Side-chain swaps in a nanobody against UPF0237 protein HMPREF9161_00449

The target is UPF0237 protein HMPREF9161_00449, from Selenomonadales.

Target sequence: MKLVVTIVGRDQVGIVAMVSGVLAEQRVNIVNVNQNIMDSFFNMVMIAEMPDDSDIRLKELQALLREKGAAYGLEIKLQHQEIFQVMHSV

Starting nanobody, numbered sequentially along the chain: EVQLVESGGGVVQPGGSLRLSCAASGFTSGYYIDYWYRQAAGIERELIAYIDSDGRTGYVDSVKGRFTISRDNSENTMYLQMNSLRAEDTGLYYCARIVFVRIGGGNRFRVDHHWGQGTLVTVSS

The two are predicted to dock like this:
Amino acid sequence: MKLVVTIVGRDQVGIVAMVSGVLAEQRVNIVNVNQNIMDSFFNMVMIAEMPDDSDIRLKELQALLREKGAAYGLEIKLQHQEIFQVMHSV
Amino acid sequence: EVQLVESGGGVVQPGGSLRLSCAASGFTSGYYIDYWYRQAAGIERELIAYIDSDGRTGYVDSVKGRFTISRDNSENTMYLQMNSLRAEDTGLYYCARIVFVRIGGGNRFRVDHHWGQGTLVTVSS
Repeated sequence: MKLVVTIVGRDQVGIVAMVSGVLAEQRVNIVNVNQNIMDSFFNMVMIAEMPDDSDIRLKELQALLREKGAAYGLEIKLQHQEIFQVMHSV
Repeated sequence: EVQLVESGGGVVQPGGSLRLSCAASGFTSGYYIDYWYRQAAGIERELIAYIDSDGRTGYVDSVKGRFTISRDNSENTMYLQMNSLRAEDTGLYYCARIVFVRIGGGNRFRVDHHWGQGTLVTVSS
């Protein structure tokens, strides 16, 4: 299952390490990372891949990333790649 | 052919309000983040607020609670509502857009940057 992760918030040390750590623990492979830092603000679009199509695991991962992001003052959104493509025409 | 155009700047007394607009045209669809920057005379420009295409926002501490960023998707226009203005808010206000463009339908993105020309805000008694 292909996924897109989008992150917005204040730039700080350890964002990529935290996100990649959560994904690695959940056996989610990171395919591509595109980040941009505008002074004090961080933006990232990440392509990832889950080994299975479990909706329950997806919901659990969404909740986990949201919780971890909030602890860093970040808004992290995880979506199916197809939904992201439709919503943003990409 | 892409364009960002700011408007709504002017002269206002301390404690007053202004609403700035940033009209976007010529952009194709994509995931993007819009920003407001400001630049006072003799100082480097500073980022003050952002809003992404999903409506997620953020502010620097100096404007939190006074400024609100928003967007009207039907008019492709971003706004900055500035309340409780202070003399130190005086400056040239720019909007900017970053677009994440998917390369070749694959797993990579290119980041494109676009800037407006600015609108002047003067806060003085």

Every structure and binding outcome here comes from a computed prediction of the interface, not from a measurement.

What does R108Q+F109L+H113Y, all in the binder's CDR3, do to the starting design?

Prediction: It is expected to hurt binding badly, so the start remains the incumbent, the best design so far. Before the swaps, binder Phe109 rests against the target's hydrophobic Val45, Ile47 and Phe84, while Arg108 meets target Asn32 and His113 grazes target Asn36. The variant cannot be placed reliably, so its contacts are unknown. Leucine may cover the hydrophobic patch less fully, but no single swap can be blamed.

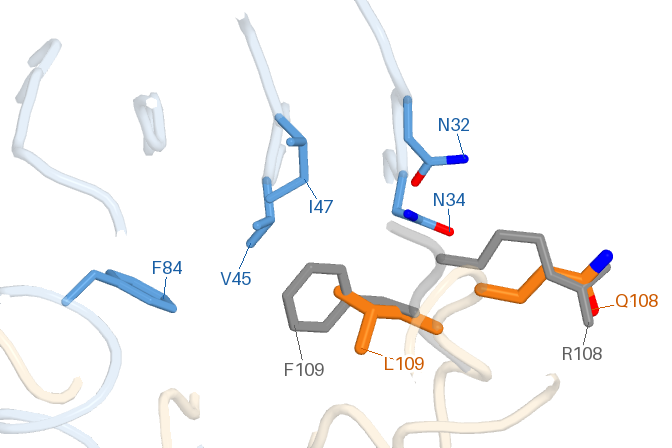
F109L and R108Q are overlaid on the incumbent's pose near target Asn32, Val45, Ile47 and Phe84, with old side chains gray, new ones orange and target residues blue. Throughout, dashed lines are the polar contacts of just the one model drawn; the description keeps to bonds found in a majority of the models.

How does D54L+R56K+F109I, spanning CDR2 and CDR3, fare?

Prediction: It comes out far behind, with no dependable pose. In the incumbent, Asp54 forms a salt bridge with target Lys77 and a hydrogen bond with target His88. Binder Arg56 hydrogen-bonds to the backbone of target Thr6 and Glu75 and to the Thr6 side chain. Leucine has no charge, lysine offers fewer hydrogen-bond donors than arginine, and isoleucine lacks the ring of Phe109, so any of the swaps could contribute.

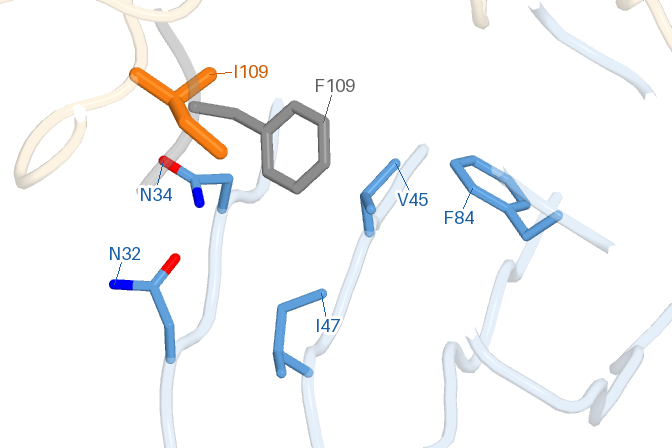
F109I is overlaid on the incumbent's pose beside target Val45, Ile47 and Phe84.

What follows from G30L+Y31M+I98M, in CDR1 and CDR3?

Prediction: The combination is predicted to weaken binding greatly. The incumbent's Gly30 makes a backbone-to-backbone hydrogen bond with target His88, its Tyr31 nestles among target Thr6, Val45, Phe84 and His88, and its Ile98 touches target Met38. No trustworthy complex emerges for the variant. Flexible methionine may be a poor substitute for the tyrosine ring, though the effects cannot be separated.

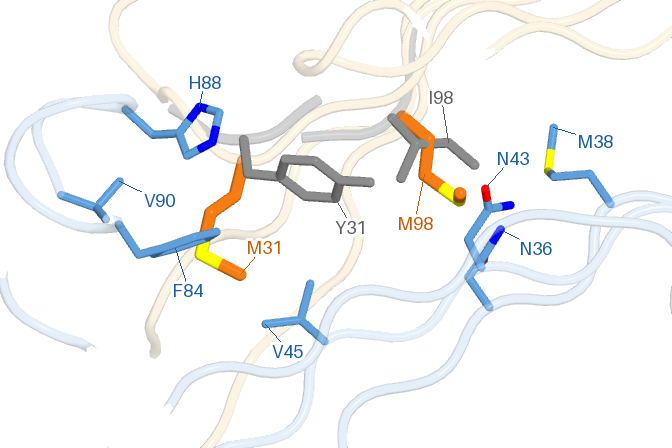
Y31M and I98M appear on the incumbent's pose with target Met38, Val45, Phe84 and His88.

What happens when R108D reverses a charge in CDR3?

Prediction: The swap is predicted to be tolerated, with about the same result as the incumbent, and is not kept. Binder Arg108 leans on target Asn32, whereas Asp108 hydrogen-bonds to it. A neutral amide can partner either charge, which may explain the indifference.

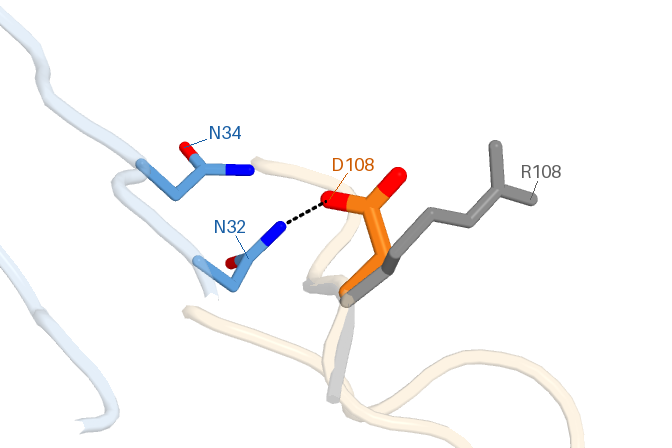
R108D is shown with target Asn32 and Asn34.

How does D54H, in CDR2, compare with the incumbent?

Prediction: It is expected to be very damaging, and the variant's placement is uncertain. Histidine can form hydrogen bonds, but it is bulkier than aspartate and has no negative charge to offer target Lys77. Loss of that salt bridge is a plausible part of the cost.

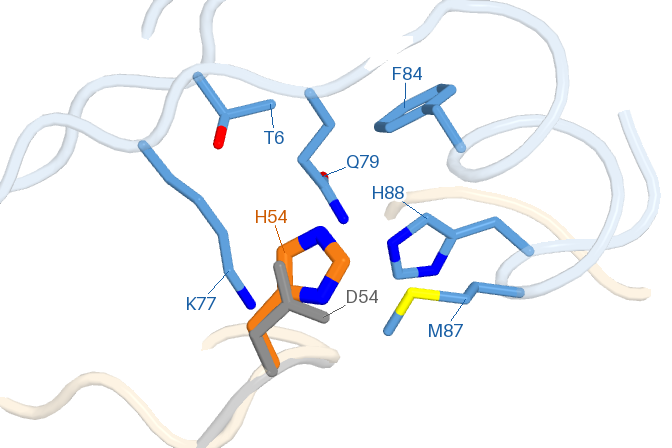
D54H is superimposed on the incumbent's pose near target Lys77 and His88.

Where does R56Y+I98G+F109L, in CDR2 and CDR3, land?

Prediction: It lands far behind, without a reliable model of the complex. Tyrosine is unlikely to reproduce the hydrogen bonds from binder Arg56 to target Thr6 and Glu75. Glycine leaves no side chain for target Met38, and leucine offers less surface than Phe109 did. Both variants containing F109L fare badly, but neither isolates it.

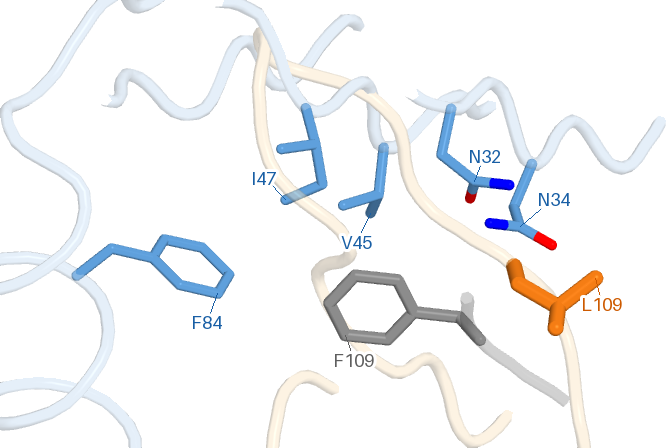
F109L is laid onto the incumbent's pose next to target Val45, Ile47 and Phe84.

What is the effect of Y31I+I103L+R108Y, in CDR1 and CDR3?

Prediction: Binding is predicted to weaken sharply, and no convincing pose results. In the incumbent, Ile103 has no consistent target contact, and Arg108, beside target Asn32, has already proved replaceable by aspartate. Suspicion therefore falls on the loss of the well-surrounded Tyr31, although this variant alone cannot establish that.

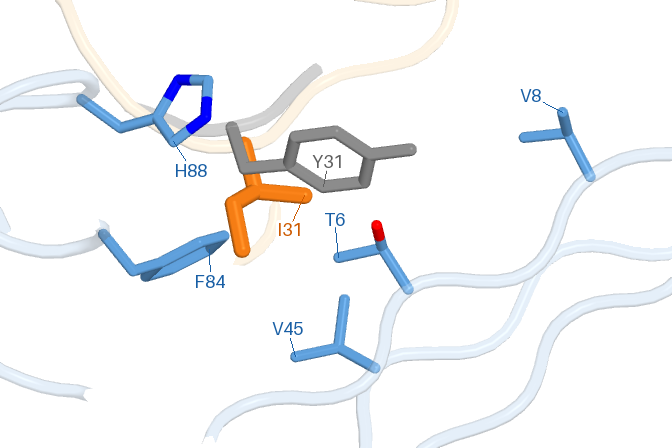
Y31I is overlaid on the incumbent's pose among target Thr6, Val45, Phe84 and His88.

And what does Y31I do by itself?

Prediction: It too comes out far behind, so this swap is sufficient for a large predicted loss. Binder Tyr31 spans the target's strand residues Thr6 and Val45 and its helix residues Phe84 and His88. The new contacts cannot be determined, but short, branched isoleucine probably cannot bridge those surfaces as a broad ring does. Hydrophobicity alone seems insufficient.

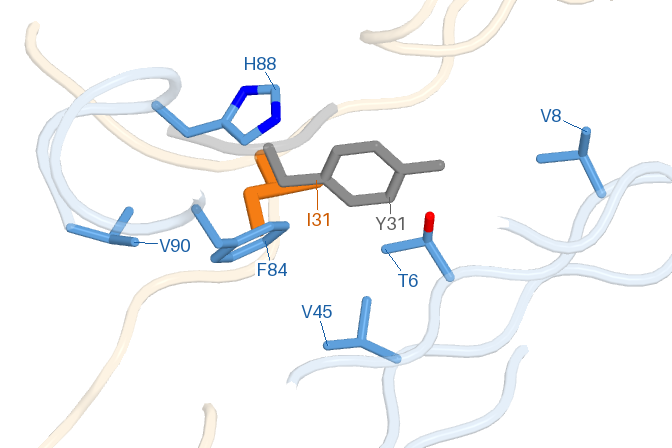
Y31I appears on the incumbent's pose with target Thr6, Val8, Val45, Phe84, His88 and Val90.

What comes of D54E, which lengthens an acidic side chain in CDR2?

Prediction: It is expected to hurt severely, leaving the binder without a credible placement. Glutamate keeps the charge and adds just one methylene group. The fit of binder Asp54 with target Lys77 and His88 thus appears to depend on reach and geometry, which the same charge does not guarantee.

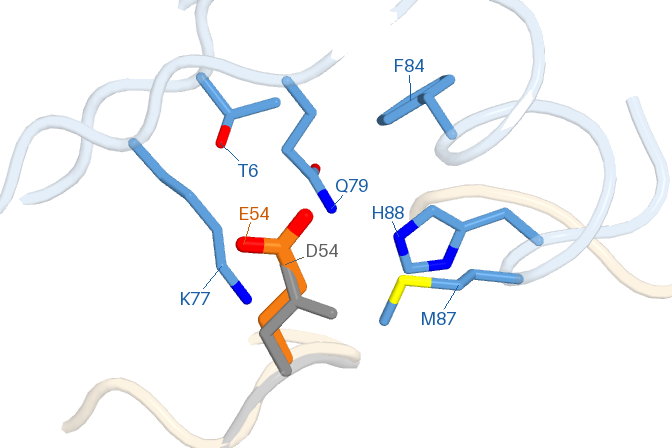
D54E is superimposed on the incumbent's pose beside target Lys77, Gln79 and His88.

How does the interface respond to F109R in CDR3?

Prediction: The swap is predicted to be highly damaging. Binder Phe109 covers target Val45, Ile47 and Phe84, none of which offers a side chain that could compensate a buried charge. The variant's pose is unresolved, but trading a nonpolar ring for a charged group on this patch is a likely cause.

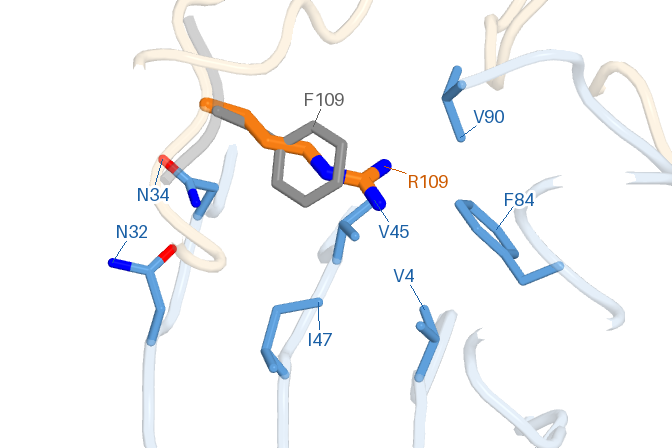
F109R is laid onto the incumbent's pose near target Val4, Val45, Ile47 and Phe84.

What does Y59R, in CDR2, do?

Prediction: It falls far behind the incumbent and yields no reliable pose. Binder Tyr59 hydrogen-bonds to target Arg10 through its backbone, which arginine could also do, so that contact does not explain the result. Repulsion is one possibility, since target Arg10 already has the binder's positive Lys64 nearby.

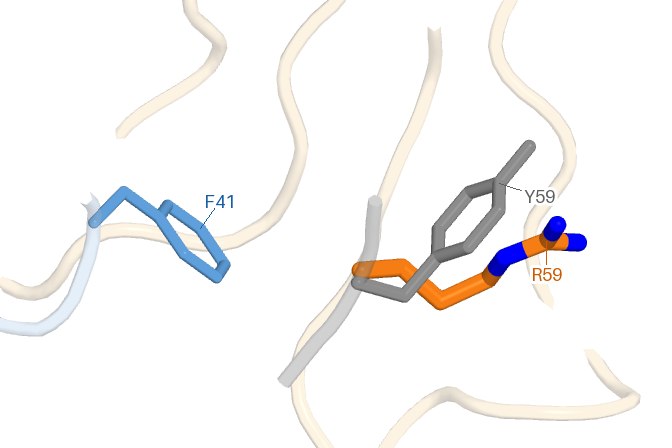
Y59R is overlaid on the incumbent's pose with target Phe41.

How does Y35W, in CDR1, turn out?

Prediction: It comes out roughly level, and the incumbent stays. Binder Tyr35 touches target Met38 and hydrogen-bonds to target Asn43. Trp35 keeps the Met38 contact, gives up the hydrogen bond and reaches target Phe41. Either the added nonpolar contact offsets the loss, or that hydrogen bond contributes little.

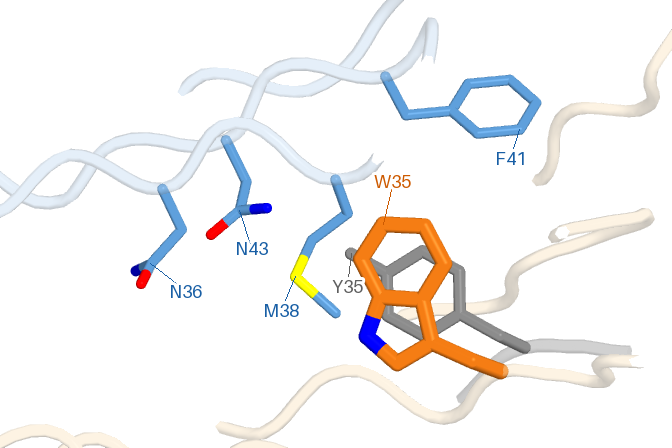
Y35W is shown with target Met38, Phe41 and Asn43.

What is the result of D54G in CDR2?

Prediction: It is predicted to weaken binding drastically, and the complex cannot be modelled with confidence. Glycine removes the group that engages target Lys77 and His88 and may loosen the loop. Since histidine, glutamate and glycine all fare poorly, the position seems to need both the charge and the short reach of aspartate.

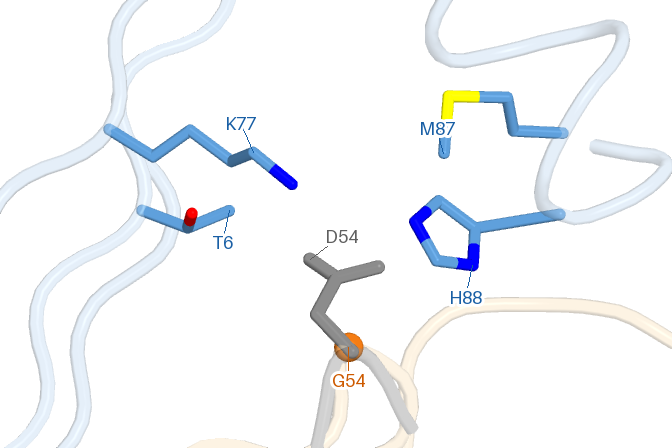
D54G appears on the incumbent's pose near target Lys77, Met87 and His88.

How does S29F+G30N+I98R, in CDR1 and CDR3, fare?

Prediction: It is predicted to strengthen binding and becomes the incumbent, with all three swaps carried forward. Phe29 keeps the contact that Ser29 has with target Ser89 and extends to target Val90. Asn30 retains the backbone hydrogen bond to target His88. Arg98, like Ile98, lies against target Met38, but also reaches target Asn36. Elsewhere, binder Arg56 gains contact with target Lys77, and binder Val111 with target Asn34.

A phenyl ring suits a valine neighbor, and arginine's hydrocarbon stem and polar tip suit methionine and asparagine respectively. Wider coverage may explain the gain, but the credit belongs to the set.

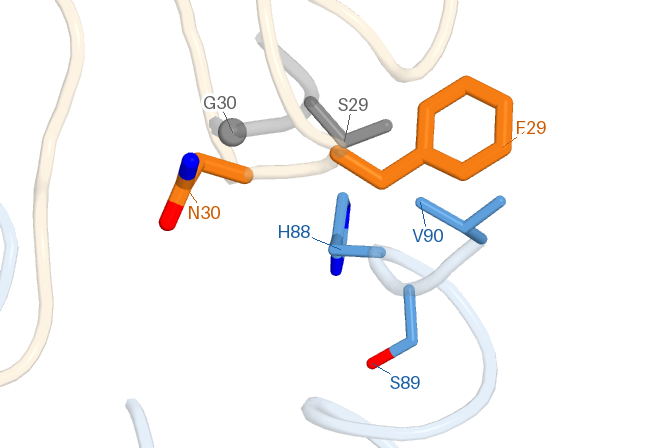
S29F and G30N are shown with target His88, Ser89 and Val90.

What does Y35V, in CDR1, do to this incumbent?

Prediction: It comes out ahead and is carried forward into a new incumbent. Val35 only brushes target Met38 and lacks the tyrosine's hydrogen bond to target Asn43. However, binder Tyr31 now hydrogen-bonds to Asn43, and binder Ile33 and Tyr50 settle against Met38. Other contacts disappear: binder Tyr37 with target Met38, binder Arg56 with target Lys77, and a backbone hydrogen bond from binder Phe109 to target Asn32. The smaller side chain may let its neighbors fit more closely, room that neither tyrosine nor tryptophan would leave.

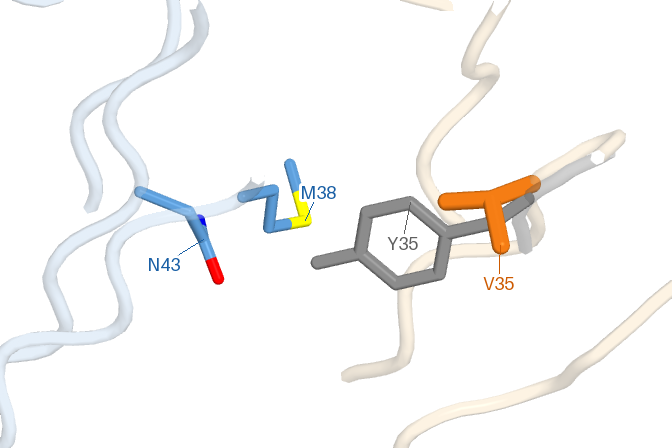
Y35V is shown with target Met38 and Asn43.

What happens with I33P+D52G+S53N, in CDR1 and CDR2?

Prediction: The set is expected to hurt greatly and is not kept. The incumbent's Ile33 sits against target Met38 and Asn43, while its Asp52 and Ser53 only skim target Val8 and His88, respectively. The variant has no settled pose. Proline restricts the backbone and glycine frees it, so altered loop shapes could be responsible, as could the loss of Ile33's packing.

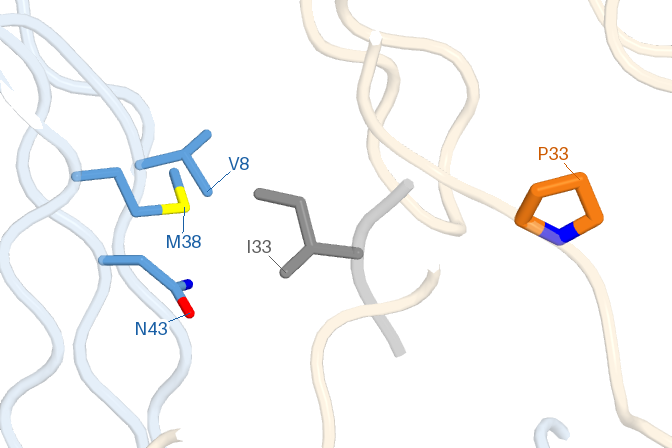
I33P is overlaid on the incumbent's pose near target Val8, Met38 and Asn43.

The best design overall is S29F+G30N+Y35V+I98R. It comes out far ahead of the start in the prediction, and its interface is modelled with moderate confidence.

Final sequence: EVQLVESGGGVVQPGGSLRLSCAASGFTFNYYIDVWYRQAAGIERELIAYIDSDGRTGYVDSVKGRFTISRDNSENTMYLQMNSLRAEDTGLYYCARRVFVRIGGGNRFRVDHHWGQGTLVTVSS

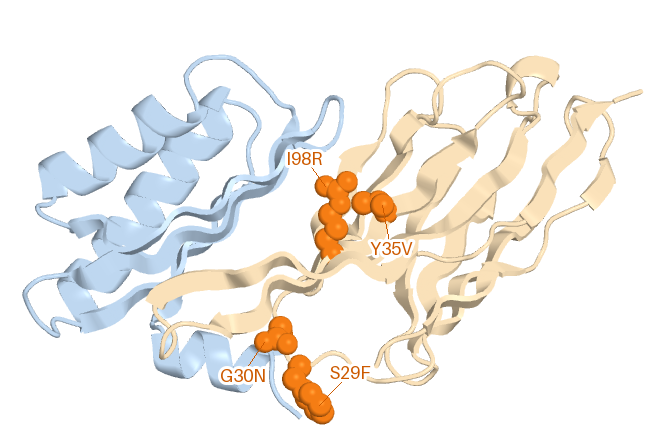
The whole final complex shows the target in pale blue and the binder in pale orange, with side chains that differ from the start as orange spheres.

Against this target, the predictions favor a binder with aromatic Tyr31 and Phe109 on the surface around target Val45 and Phe84, short acidic Asp54 facing target Lys77, and Tyr59 beside target Arg10. Single swaps support each of these. The modelled contacts also argue for keeping Arg56 as a hydrogen-bond donor to target Thr6 and Glu75, and nonpolar Ile33 against target Met38, though both are changed only alongside other residues.

The predictions further favor small Val35 near target Met38 and, as a group, Phe29, Asn30 and Arg98, with the ring reaching target Val90 and the arginine hydrogen-bonding to target Asn36 in the final model. Binder position 108 accepts either arginine or aspartate. The changes to avoid in the binder are replacing the ring at 31 with isoleucine, lengthening or neutralizing the acid at 54, and placing arginine at 59 or 109.